The target was an Lsr2 family protein from Mycobacteriaceae.

Target sequence: MGKIVTIDYIDDLDGVPIDEKDVDTVEFSYRGEDYTLVLTTKNGAQFNKDIARYIKAAKKAKADEGRPARRPVRTRKAAEAKATPKRKVSARRARKVSGPERNQAIREWARANGHNVSERGRISTEIIAAYEAAN

Starting binder sequence: SYYYGLSLDEMVEALERIYGKGASNPRKMRLLRRVRRRGRASPREMRRIERMMRSFPNARVRVHQ

All structures here were computed rather than measured, and every verdict on binding is a prediction drawn from a modelled interface.

Applied to the starting binder, Lys21Arg + Asn58Arg was predicted to be neutral for binding. In a binder loop, Lys21 had rested against target Glu20 and Val23 and formed a salt bridge with Glu20. Arginine kept both neighbours but traded the salt bridge for hydrogen bonds to the backbones of target Glu20 and Thr25, apparently an even exchange. Loop position 58 made no lasting contact before or after. The starting binder was retained.

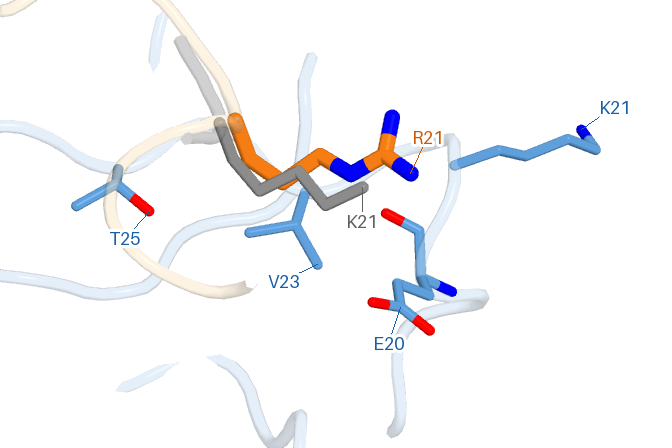
Lys21Arg near target Glu20, Lys21, Val23 and Thr25, with the old side chain gray, the new one orange and target residues blue. Throughout, dashed lines are the polar contacts of just the one model drawn; the text goes by what most predictions agree on, which may be fewer bonds.

The binder was next changed by Lys21Ala + Ala59Val, and predicted binding was enhanced. Ala21 gave up target Glu20 but stayed against Val23, suggesting that the lysine's salt bridge was dispensable. In the binder's later loop, Ala59 had only grazed target Asp8, whereas the larger valine also brushed Ile7, Tyr9 and Val38, a largely hydrophobic patch suited to it. Both mutations were carried forward, though their contributions could not be separated.

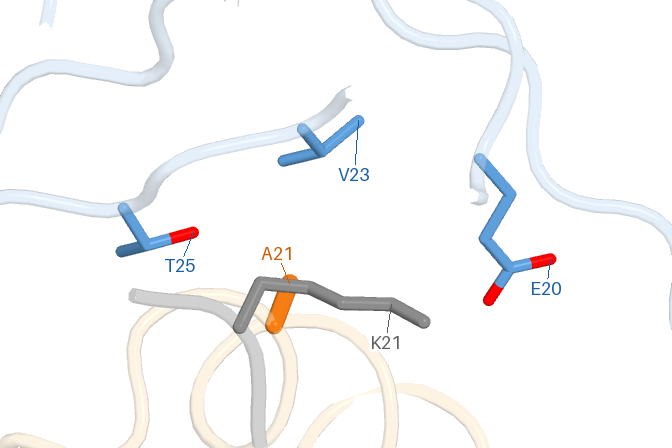
Lys21Ala beside target Glu20, Val23 and Thr25.

Relative to the best design so far, Glu16Leu + Ala23Ser improved predicted binding. Position 16, in the binder's first helix, had no lasting target contact with either side chain, and loop residue Ser23 gained only a faint touch on target Asp24 and Thr25. These contacts did little to explain the gain. Both mutations were kept.

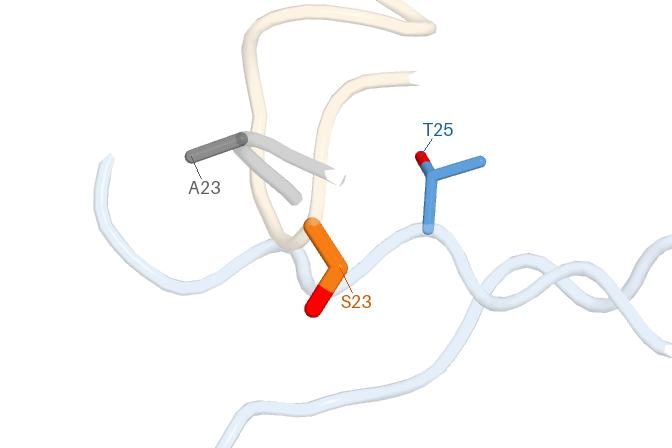
Ala23Ser near target Thr25.

With Glu10Arg + Tyr19Lys, predicted affinity was severely compromised, and the binder could not be placed reliably. In its first helix, Glu10 had formed a salt bridge with target Lys3, and Tyr19 had lain against target Glu27. Reversing the charge near Lys3 may have caused repulsion, while lysine lacked the tyrosine's broad aromatic face. The pair was discarded.

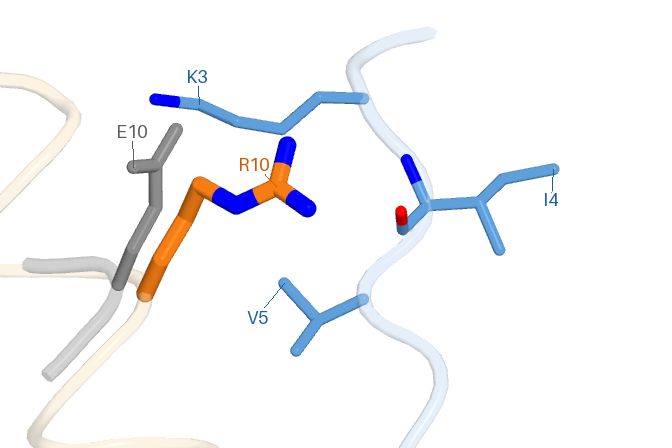
Glu10Arg laid onto the earlier design's pose, with target Lys3, Ile4 and Val5.

Gly22Arg + Ser55Gln seemed to leave modelled complex formation unaffected. Loop residue Gly22 had skimmed target Val23, Asp24 and Thr25, and arginine made a salt bridge with Asp24. However, neighbouring binder Ala21 lost its contact with target Val23 and its backbone hydrogen bond with Thr25, perhaps cancelling the benefit. In the third helix, Gln55 added only a glancing contact with target Glu27 to the serine's with Thr36. Neither mutation was kept.

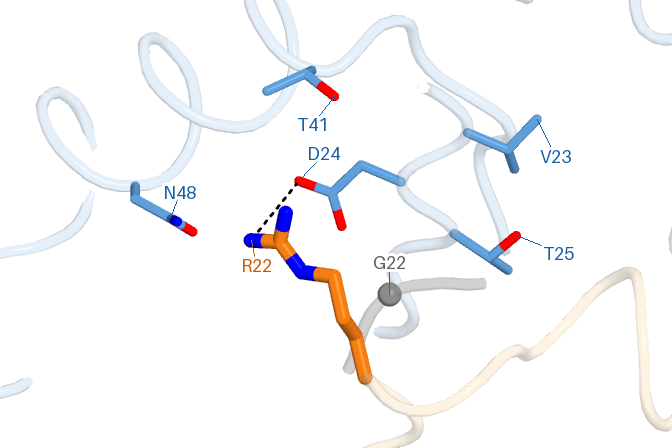
Gly22Arg with target Val23, Asp24, Thr25, Thr41 and Asn48.

With Phe56Ile + Val63Gln, the binder was expected to bind more tightly. Loop residue Ile56 kept the phenylalanine's contacts with target Thr36 and Val38 and let go of Thr25, so an aromatic ring appeared unnecessary there. In the binder's strand, Val63 had leaned on target Lys3, whereas glutamine lightly touched Ile4 and Val5. Binder Asp9 and Glu10 lost their salt bridges with target Lys3, while Glu10 settled against target Ile4 and Val5, and Glu13 against Ile4. That closer fit may have outweighed the lost charge pairs, and this became the best design so far.

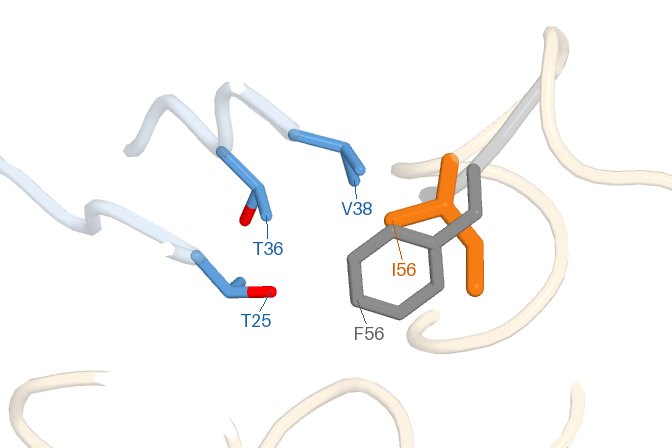
Phe56Ile with target Thr25, Thr36 and Val38.

Ala14Leu + Ser24Asp was predicted to be highly detrimental to binding, and no dependable arrangement of the complex emerged. Ala14, in the binder's first helix, had sat just within reach of target Val5 and Ile7, so leucine may have been too bulky. Loop residue Ser24 had made no lasting contact, although an added negative charge might have been unwelcome near this acidic stretch of the target. Both were dropped.

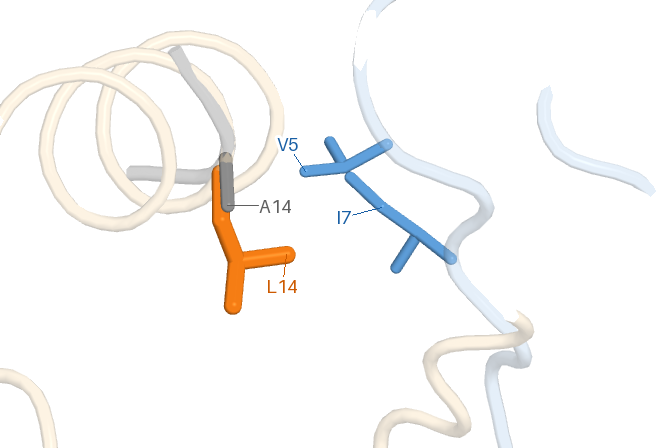
Ala14Leu laid onto the earlier design's pose, with target Val5 and Ile7.

Glu10Asp + Arg17Lys impaired predicted binding. Both first-helix mutations preserved charge but shortened the side chain. Asp10 still reached target Val5 but no longer Ile4. Arg17, despite lying near the like charge of target Lys3, had hydrogen-bonded to the backbone of target Val5, rested on Ile7 and formed a salt bridge with Glu20. Lysine kept only the Ile7 contact, suggesting that arginine's reach and multiple hydrogen-bond donors mattered. The pair was set aside.

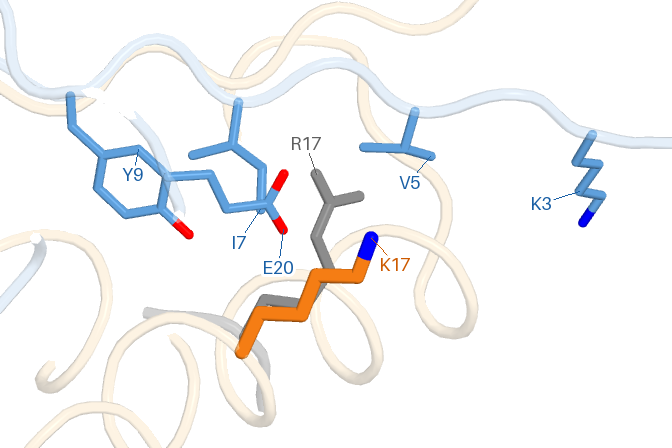
Arg17Lys with target Lys3, Val5, Ile7, Tyr9 and Glu20.

The Ile18Met + Gln63Val variant sharply reduced predicted binding. Ile18, in the first helix, had nestled against target Ile7 and Tyr9. Methionine kept Tyr9 and the backbone hydrogen bond to target Thr25, but left Ile7 to lie against Thr25 and Val38. The restored Val63 returned to target Lys3, and the salt bridges from binder Asp9 and Glu10 reappeared as the first helix lost contact with target Ile4. Regaining those charge pairs did not rescue the design, which was discarded.

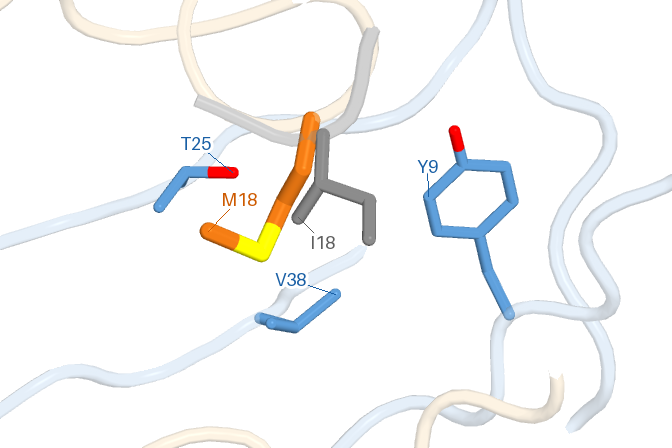
Ile18Met, with the old binder laid onto the new pose, beside target Tyr9, Thr25 and Val38.

Predicted affinity for Ala14Glu + Arg60Ile was badly compromised, with no trustworthy binding geometry. Glutamate put a larger, charged group where Ala14 had faced hydrophobic target Val5 and Ile7. Strand residue Arg60 had paired with target Asp8 through the backbone, which isoleucine could in principle also do, though it removed a positive charge near that acidic residue. Neither mutation was retained.

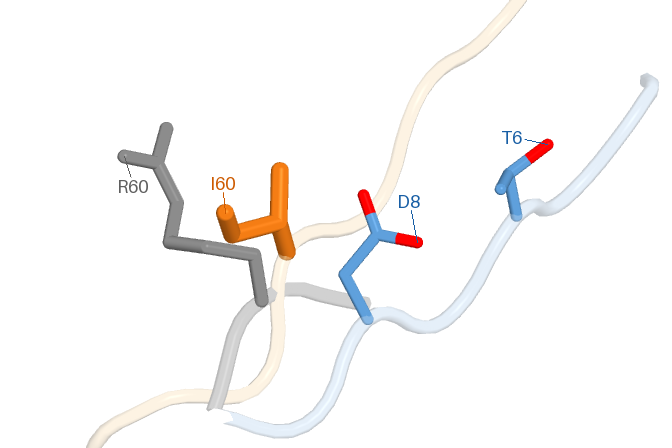
Arg60Ile with target Thr6 and Asp8.

Val59Ile + His64Tyr seemed to strongly disfavor complex formation, and the modelled binder had no reliable placement. Val59 had by now settled against target Val38. His64, just past the binder's strand, had fitted against target Lys3, Ile4 and Val5 and shared a backbone hydrogen bond with Ile4. Both replacements were larger, and either may have crowded its site. They were not kept.

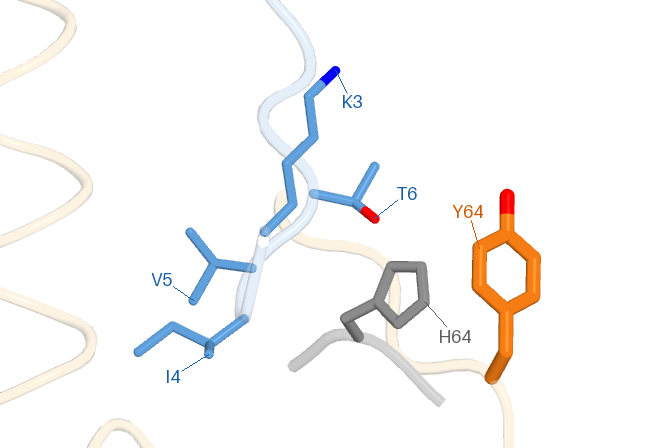
His64Tyr laid onto the earlier design's pose, with target Lys3, Ile4, Val5 and Thr6.

With Ile18Met + Asn58Ala, the binder was expected to bind far more weakly, and its position was uncertain. Methionine again replaced the branched side chain that had met target Ile7 and Tyr9. Asn58, although initially uninvolved, lay against target Ile10 and hydrogen-bonded to Asp12 in the best design so far, and alanine had no polar side chain to do so. The pair was dropped.

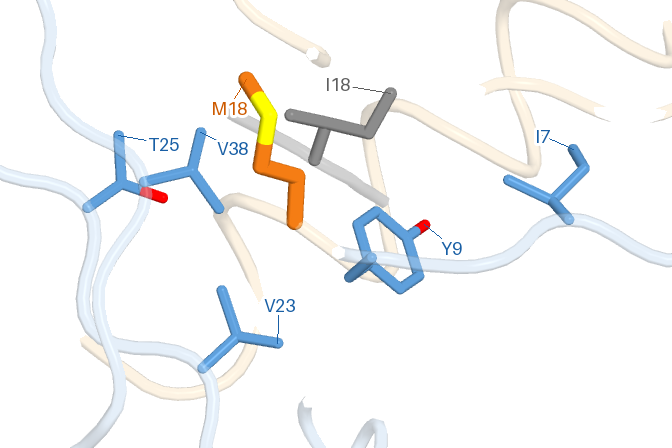
Ile18Met with target Ile7, Tyr9, Val23, Thr25 and Val38.

Ala14Pro + Lys28Leu was predicted to be very damaging to binding, leaving no credible model of the complex. Proline lacks a backbone hydrogen-bond donor and may have distorted the first helix where it passed target Val5 and Ile7. In the second helix, leucine removed the charge behind Lys28's salt bridge with target Glu27. Both were discarded.

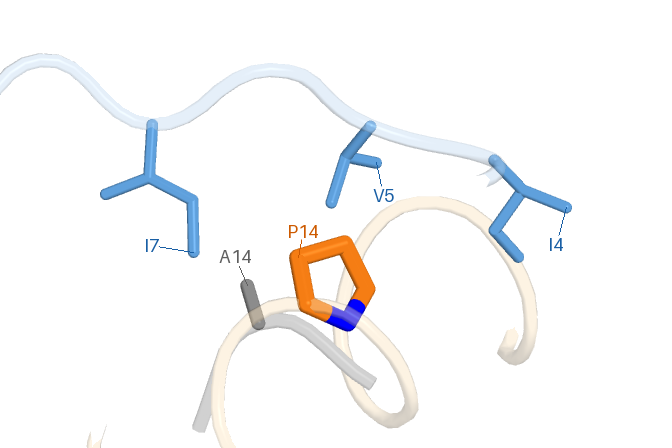
Ala14Pro laid onto the earlier design's pose, with target Ile4, Val5 and Ile7.

After Tyr19His + Val59Met, predicted binding was greatly impaired, and the binder could not be positioned with confidence. Tyr19 had spanned target Glu27 and Thr36, a surface that the smaller histidine might have covered poorly. Methionine, like isoleucine earlier, may have been too large for Val59's place against target Val38. Neither was carried forward.

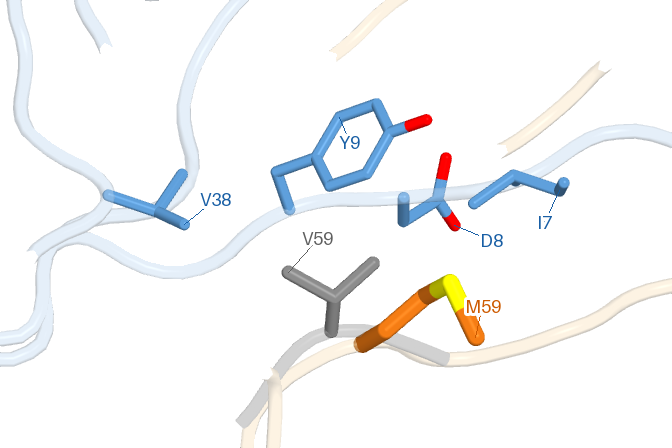
Val59Met with target Ile7, Asp8, Tyr9 and Val38.

The Asn58Thr + Val59Ala variant reduced predicted binding by a wide margin. Thr58 lost the asparagine's contacts with target Ile10 and Asp12, and Ala59 left target Val38 and merely grazed Asp8. Despite a few new contacts elsewhere, binder Ile18, Ile56 and Val61 lost their hold on target Tyr9, Val38 and Ile7, respectively. This suggested that the loop helped seat the surrounding hydrophobic residues. The variant was set aside.

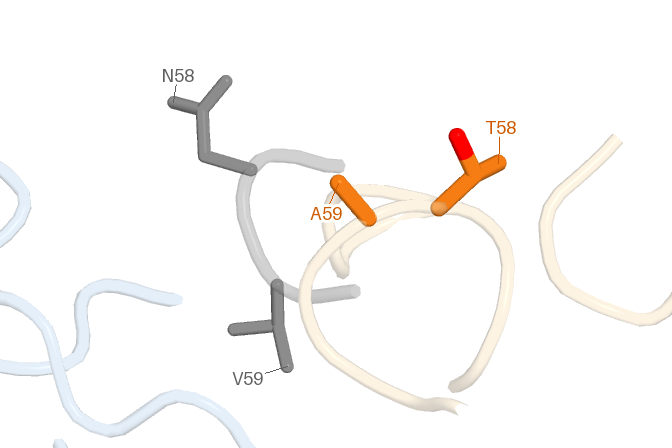
Asn58Thr + Val59Ala, with the old binder laid onto the new pose and no target residue close enough to draw.

For Ala14Met + Ile18Met, predicted affinity was heavily compromised, with no dependable placement. Two long, flexible side chains replaced compact ones on the helix face that had met target Val5, Ile7 and Tyr9, plausibly disturbing a close fit. This pair was also dropped.

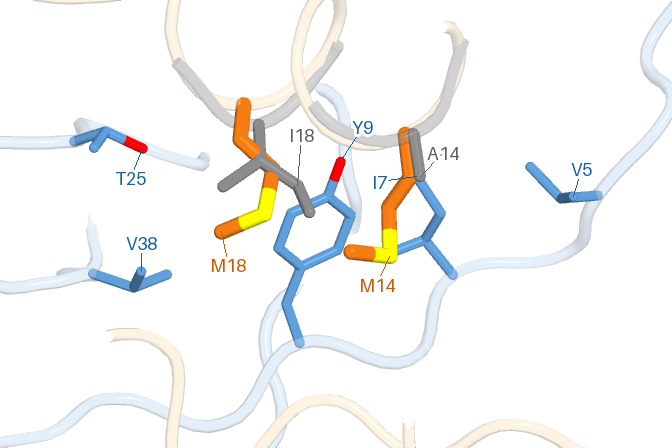
Ala14Met + Ile18Met laid onto the earlier design's pose, with target Val5, Ile7, Tyr9, Thr25 and Val38.

The best design overall carried Glu16Leu + Lys21Ala + Ala23Ser + Phe56Ile + Ala59Val + Val63Gln. It was predicted to bind far better than the starting binder, with a confidently modelled interface.

Final binder sequence: SYYYGLSLDEMVEALLRIYGAGSSNPRKMRLLRRVRRRGRASPREMRRIERMMRSIPNVRVRQHQ

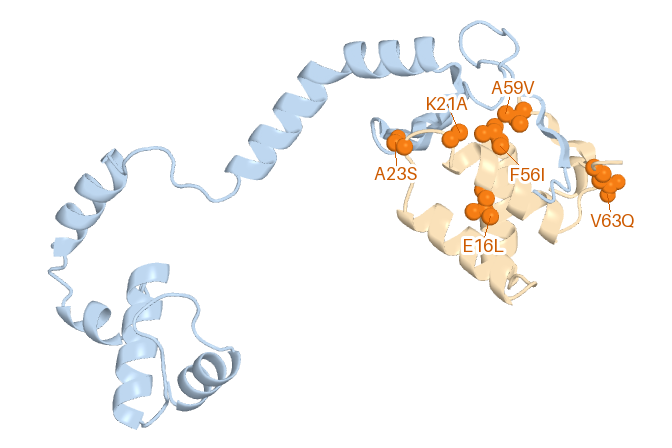
The whole final complex, with the target pale blue, the binder pale orange and side chains that differ from the start shown as orange spheres.

The predictions favored a binder that paired its backbone with target Ile4, Thr6 and Asp8, through binder His64, Arg62 and Arg60, and with target Thr25 through Ala21. They also favored compact, branched side chains on the target's hydrophobic surface: binder Ile18 on Ile7 and Tyr9, Val61 on Val5 and Ile7, and Ile56 and Val59 on Val38. Around this core, the preferred binder had long side chains at Glu10 and Arg17, an aromatic Tyr19 across target Glu27 and Thr36, and a polar Asn58 reaching target Asp12. Positive charges at binder Arg17, Lys28 and Arg62 met target Glu20, Glu27 and Asp8, respectively.

Because mutations came in pairs, the cautions remained inferences. Every design that replaced binder Ala14, put methionine at 18, replaced Tyr19, or made Val59 larger or smaller was predicted to bind far worse. The predictions therefore favored keeping position 14 small and helix-friendly, avoiding extra bulk in the core, and preserving close packing and backbone pairing over adding salt bridges at the rim.